Designing a minibinder against a bacterial acylphosphatase

The target, a bacterial acylphosphatase: MSTDGKTIRVVIRGRVQGVSYRAWTKKQADRHGVAGWVRNLPDRTVEALFSGPAEAVDALLAACRRGPFAARVDGIEVSEEAEPAPGAGFNIRA

The starting binder, 87 residues long: SKKLERLFIRIIRRLIRLYRRTGDAREVLRRFFNAIRRVSDKEYLRAVYLFIKILEKNGISYKIFKGEDEHIYDFLKNVYEKYVKNE

Predicted complex (target, then binder):
Amino acid sequence: MSTDGKTIRVVIRGRVQGVSYRAWTKKQADRHGVAGWVRNLPDRTVEALFSGPAEAVDALLAACRRGPFAARVDGIEVSEEAEPAPGAGFNIRA
Amino acid sequence: SKKLERLFIRIIRRLIRLYRRTGDAREVLRRFFNAIRRVSDKEYLRAVYLFIKILEKNGISYKIFKGEDEHIYDFLKNVYEKYVKNE
């Protein structure tokens, strides 16, 4: 029953900019088959949209709570979104 | 601080002994970054700088981490190029 699609928007706080977090996130998303995007925000957080099979999105979110070794993730705010990500694939945005 | 710097050096020396005993570069990375996860951003950069510098002083290049994690390798390479190479 975990085959239903899920789209979440996340805001990731901590030492998450300047530590390859966005590149790492794209690699994780591609590995899990999750569409969406990730970007740095001016307030030093990282924002992302994850869209795909619910199990894949949940796995990606779990990985993001750890992050790459260089990062320190202090918290992740999660919001469910009604609209899936436009298009296929996962991209780093400005 | 000098006290925190001495702690970083002690940790790094312990990890070098682990590497020489086991050859396990991934475990060295895991332990190092776990140990410094909660320090301030300033002390974090200092610790990573010291890690690379002390490894090199002991005949161990940061390049041993190539292939263990591409993102960490790229990060270490960037710190080396920016802060260590030109000293």
């Amino acid at each position: 029953m975990s085959t239903d699609g899920k789209t979440i928007r996340v805001v990731i706080r901590g030492r998450v900019q300047g530590v390859s977090y966005r590149a790492w996130t794209k690699k994780q998303a591609d590995r899990h088959g999750v569409a969406g995007w990730v970007r740095n925000l001016p307030d030093r957080t990282v924002e992302a949209l994850f869209s795909g099979p619910a199990e894949a999105v949940d796995a990606l979110l779990a990985a993001c709570r750890r992050g790459p070794f260089a990062a320190r993730v202090d918290g992740i705010e999660v919001s469910e979104e009604a609209e899936p990500a436009p298009g296929a694939g996962f991209n780093i945005r400005a | 601080s000098k006290k925190l710097e001495r702690l970083f050096i002690r940790i790094i020396r312990r990890l070098i002994r682990l590497y020489r005993r086991t050859g396990d570069a991934r475990e060295v990375l895991r332990r190092f970054f776990n140990a410094i996860r909660r320090v301030s951003d300033k002390e974090y950069l200092r610790a990573v700088y010291l890690f690379i510098k002390i490894l090199e002083k002991n005949g161990i290049s940061y390049k041993i981490f190539k292939g263990e994690d591409e993102h960490i390798y790229d990060f270490l390479k960037n710190v080396y190029e920016k802060y260590v190479k030109n000293e």

The site on the target spans helix residues A23, W24 and K27, strand residues R15, R72 and D74, and two loop stretches, G18 to S20 and P68 to A71. It offers a mix of charged side chains, nonpolar surface and backbone groups.

Every structure and binding effect here is computed, so however plausible they look, none has been measured. Each design is made from, and compared with, the best one so far, called the working design. Edits always refer to the binder. The starting binder has no reliably modelled position on the target.

1. The H71F variant shows far better predicted binding. The binder now settles into a defined pose, with F71, in its fifth helix, resting against target S20, A23, W24 and K27. Phenylalanine is larger and less polar than histidine, and probably suits a patch formed by an alanine, a tryptophan ring and the carbon stretch of a lysine. This becomes the working design.

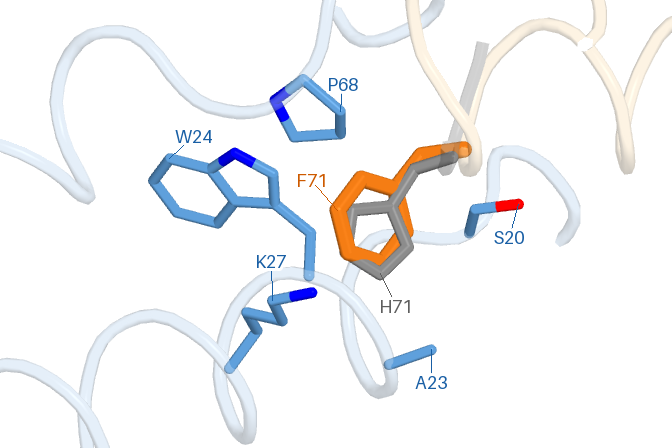
H71F beside target S20, A23, W24, K27 and P68, with the old side chain gray, the new one orange and target residues blue. Here and below, any dashes link polar atoms that lie close in one sampled model; some don't hold up in repeat predictions, and the text doesn't count them.

2. The binder with D41F+F71K is predicted to fall far short of the working design, and its pose becomes uncertain. Binder D41, in the third helix, had formed salt bridges with target R15 and R72, which phenylalanine cannot do. Lysine at 71 swaps the ring for a positive charge near target K27. Either edit could be costly, and this design cannot separate them.

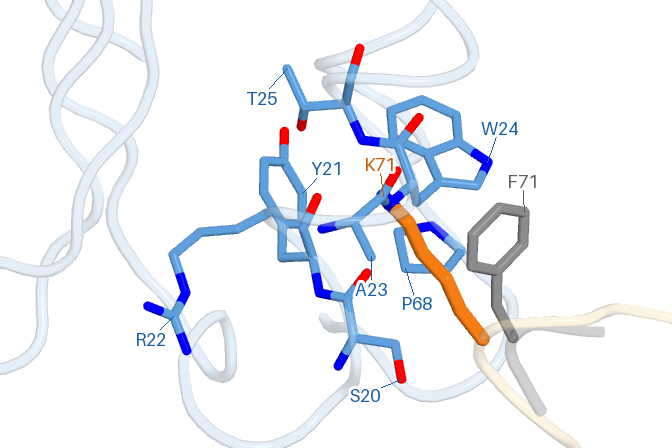
F71K overlaid on the earlier pose, with target S20 through T25 and P68.

3. Relative to the working design, R37E is expected to bind worse. Binder R37, in a loop, had hydrogen-bonded to the backbone of target F69 and A71 and leaned on target R72. Glutamate keeps only the backbone hydrogen bond to target R15, and a new touch between binder F75 and target G18 does not make up the difference. Arginine's reach and hydrogen-bond donors seem to matter more than placing an acid near the target's arginines.

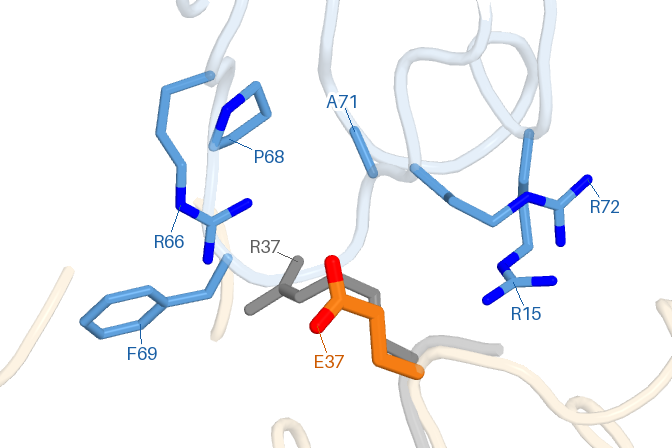
R37E among target R15, R66, P68, F69, A71 and R72.

4. The V39D+F71L variant shows much poorer predicted binding, with no dependable pose. Binder V39 had reached target R15 through a backbone hydrogen bond, and aspartate could change how that loop sits. Leucine keeps position 71 nonpolar but lacks the broad, flat face that lay against target A23 and W24. The loss cannot be assigned to either edit alone.

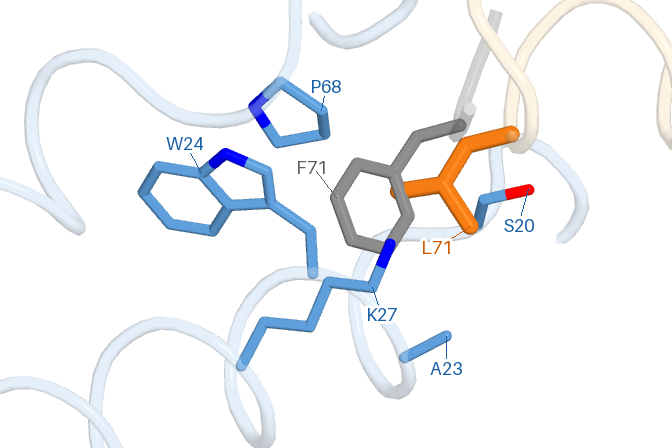
F71L near target S20, A23, W24, K27 and P68.

5. The binder with F75K badly underperforms the working design in the prediction. Binder F75, one helical turn from F71, had covered target A70, and without it the model cannot place the binder with confidence. A charged, flexible lysine is probably a poor replacement on this nonpolar spot.

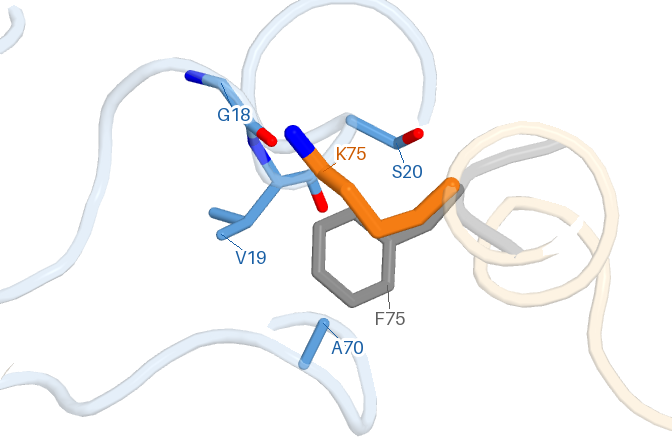
F75K overlaid on the earlier pose, with target G18, V19, S20 and A70.

6. Relative to the working design, I36M is predicted to bind about the same. Both side chains, in the binder's second helix, only graze target R15. Binder R37 loses its hydrogen bond to the target F69 backbone and binder D69 loses contact with that same residue, at no evident cost. This peripheral position seems to tolerate the swap, but the working design keeps I36.

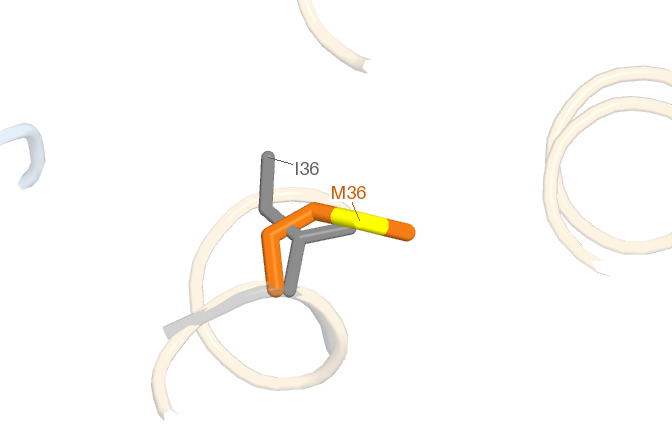
I36M, with no target residue close enough to draw.

7. The D41T variant shows poorer predicted binding, and the pose is no longer well defined. Threonine is neutral and cannot replace the salt bridges to target R15 and R72. With position 41 edited on its own, the result suggests that the aspartate helps hold the binder in place.

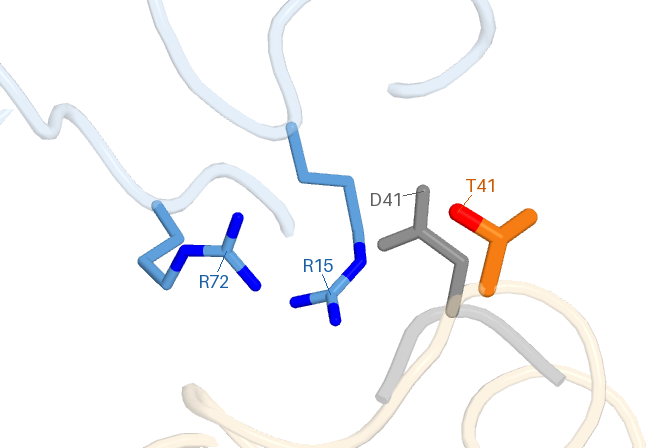
D41T next to target R15 and R72.

8. The binder with F75Q is predicted to underperform the working design. Glutamine contacts target V19 instead of A70, and binder Y44 also picks up V19. Meanwhile, Y44 loses its hydrogen bond to the target A70 backbone, binder I72 leaves A70, and binder D69 leaves target F69. The penalty is smaller than with lysine, but both results suggest that position 75 prefers a nonpolar side chain.

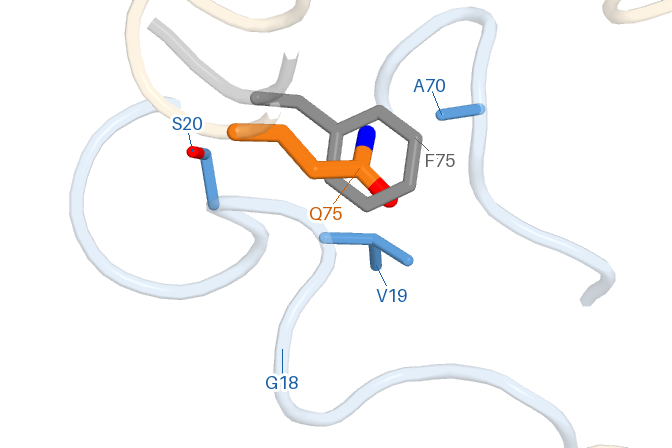
F75Q with target G18, V19, S20 and A70.

9. Relative to the working design, D41Q is expected to bind worse. Glutamine touches and hydrogen-bonds to target R15, but both salt bridges are gone, as are the links from binder R37 and D69 to target F69. Since threonine also falls short, polarity alone seems insufficient here, and the arginine pair probably calls for a negative charge.

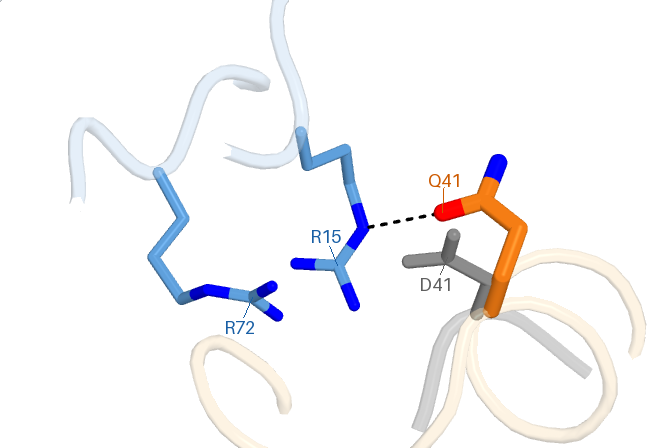
D41Q next to target R15 and R72.

10. The R26V+F75Y variant shows far poorer predicted binding and has no reliable pose. Binder R26, in the second helix, had lain against target F69, which a short valine may not reach. Tyrosine keeps the ring at 75 but adds a hydroxyl near target A70. Both explanations are plausible, and neither edit is tested alone.

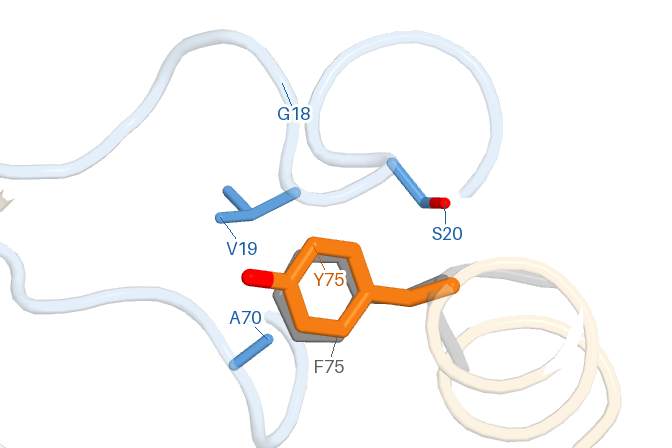
F75Y with target G18, V19, S20 and A70.

11. The binder with I72L underperforms the working design in the model. This fifth-helix position contacts target F69 and A70 with either side chain, so the contacts do not explain the drop. Shape may be involved, since isoleucine branches closer to the backbone than leucine does.

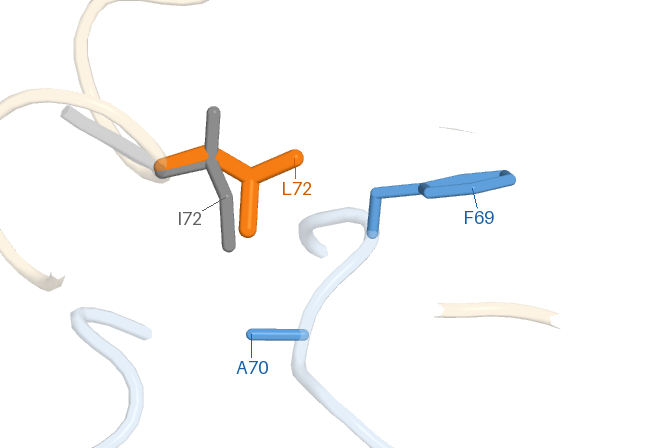
I72L against target F69 and A70.

12. Relative to the working design, V39P is predicted to bind far worse, and the binder loses its defined placement. Proline has no backbone NH and restricts the shape of a loop. Either property could disrupt the backbone hydrogen bond that binder V39 made with target R15.

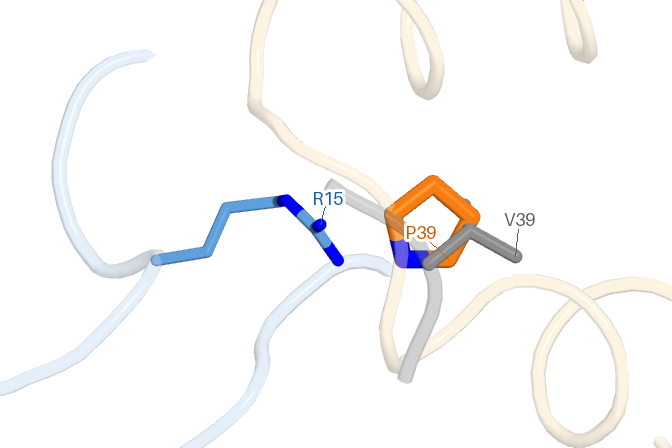
V39P beside target R15.

13. The R37E+F75K variant shows much poorer predicted binding, again without a trustworthy pose. It removes both the arginine that gripped the target F69 and A71 backbone and the ring that covered target A70. Each edit was unfavorable alone, and neither rescues the other.

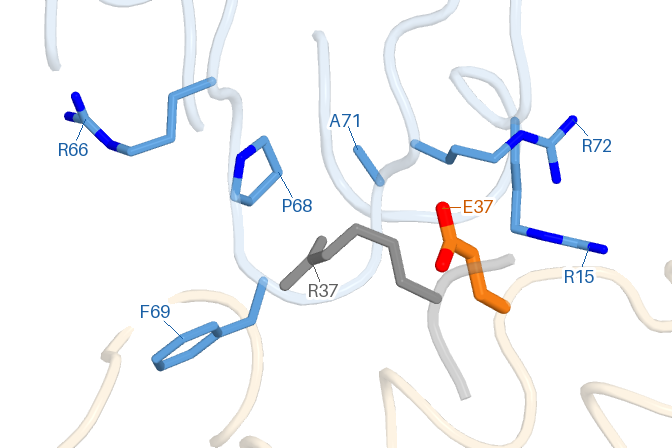
R37E among target R15, R66, P68, F69, A71 and R72.

14. The binder with Y44D is predicted to trail the working design by a wide margin. Binder Y44, in the third helix, had packed against target R15 and A70 and hydrogen-bonded to the A70 backbone. With aspartate, no clear pose remains. An acid might look attractive near an arginine, but it probably cannot fill the space the ring occupied.

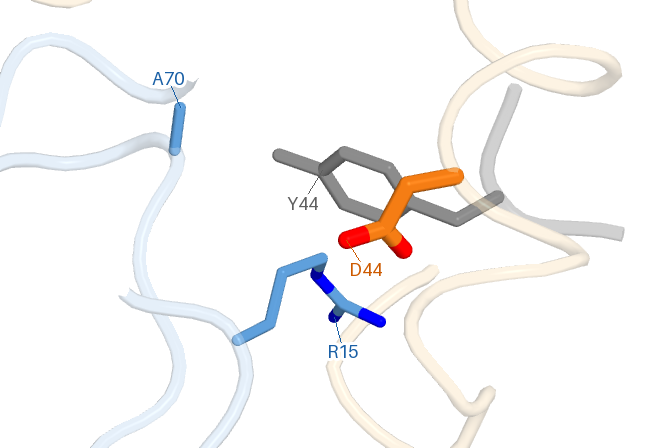
Y44D overlaid on the earlier pose, with target R15 and A70.

15. Relative to the working design, G67K is predicted to bind far better. Neither glycine nor lysine at this fourth-helix position makes a lasting contact with the target, so the contacts offer no explanation. One possibility is that replacing a flexible glycine steadies the helix and the nearby binding residues. G67K joins H71F in the working design.

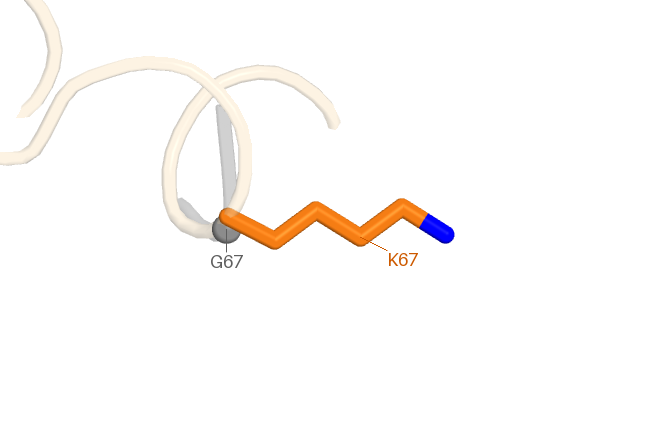
G67K, with no target residue close enough to draw.

16. The Y44F+I72V variant shows better predicted binding. Binder F44 still rests on target R15 and A70, though it cannot make the tyrosine's hydrogen bond. The smaller V72 keeps target F69 and gives up A70, while binder D41 gains a salt bridge to target R72 relative to the G67K design. The interface may be settling a little differently, but neither edit can take the credit alone. Both are carried forward.

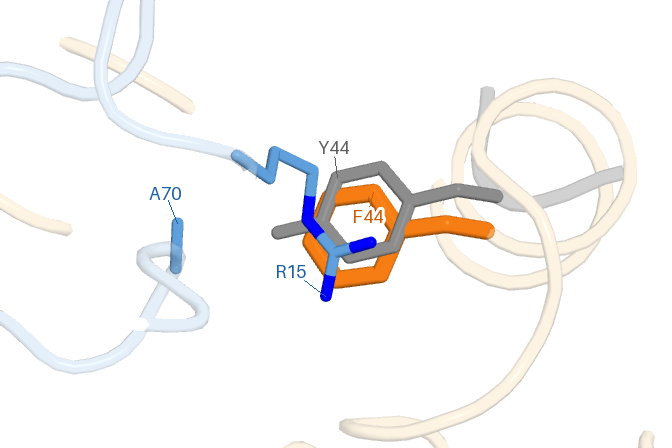
Y44F against target R15 and A70.

The best design overall carries Y44F+G67K+H71F+I72V. It has a confidently modelled interface and is predicted to bind far better than the starting binder.

Its sequence: SKKLERLFIRIIRRLIRLYRRTGDAREVLRRFFNAIRRVSDKEFLRAVYLFIKILEKNGISYKIFKKEDEFVYDFLKNVYEKYVKNE

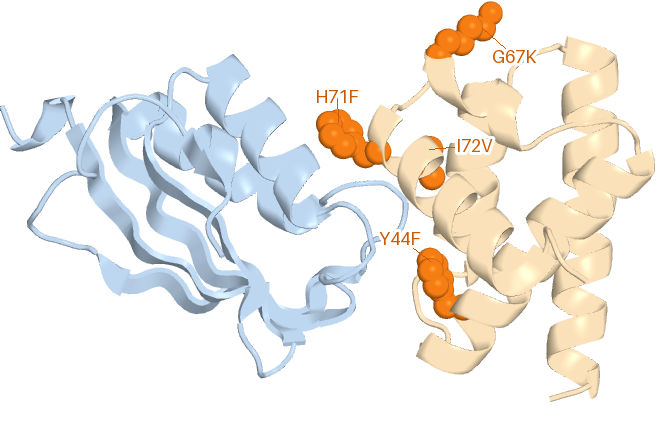
The whole final complex, with the target pale blue, the binder pale orange and side chains that differ from the start shown as orange spheres.

So what does this target want? The predictions favor phenylalanine at binder position 71, against target S20, A23, W24 and K27, and at 75, over target V19 and A70. They also favor a ring at 44, against target R15 and A70, where the hydroxyl appears dispensable. Target F69 is surrounded by binder R26, L29, F33, D69 and V72, and the preferred designs have isoleucine or valine at 72.

On the polar side, the predictions favor aspartate at binder position 41, pairing with target R15 and R72, and arginine at 37, bonding to the target F69 and A71 backbone. Binder R38 pairs with target D74 despite lying near the like-charged target R72, and binder E70 pairs with target K27, though neither position was varied. Away from the interface, lysine is favored over glycine at binder position 67.

The binder edits the predictions argue against are lysine or glutamine at 75, a neutral residue at 41, an acid at 37 or 44, leucine at 72 and proline at 39.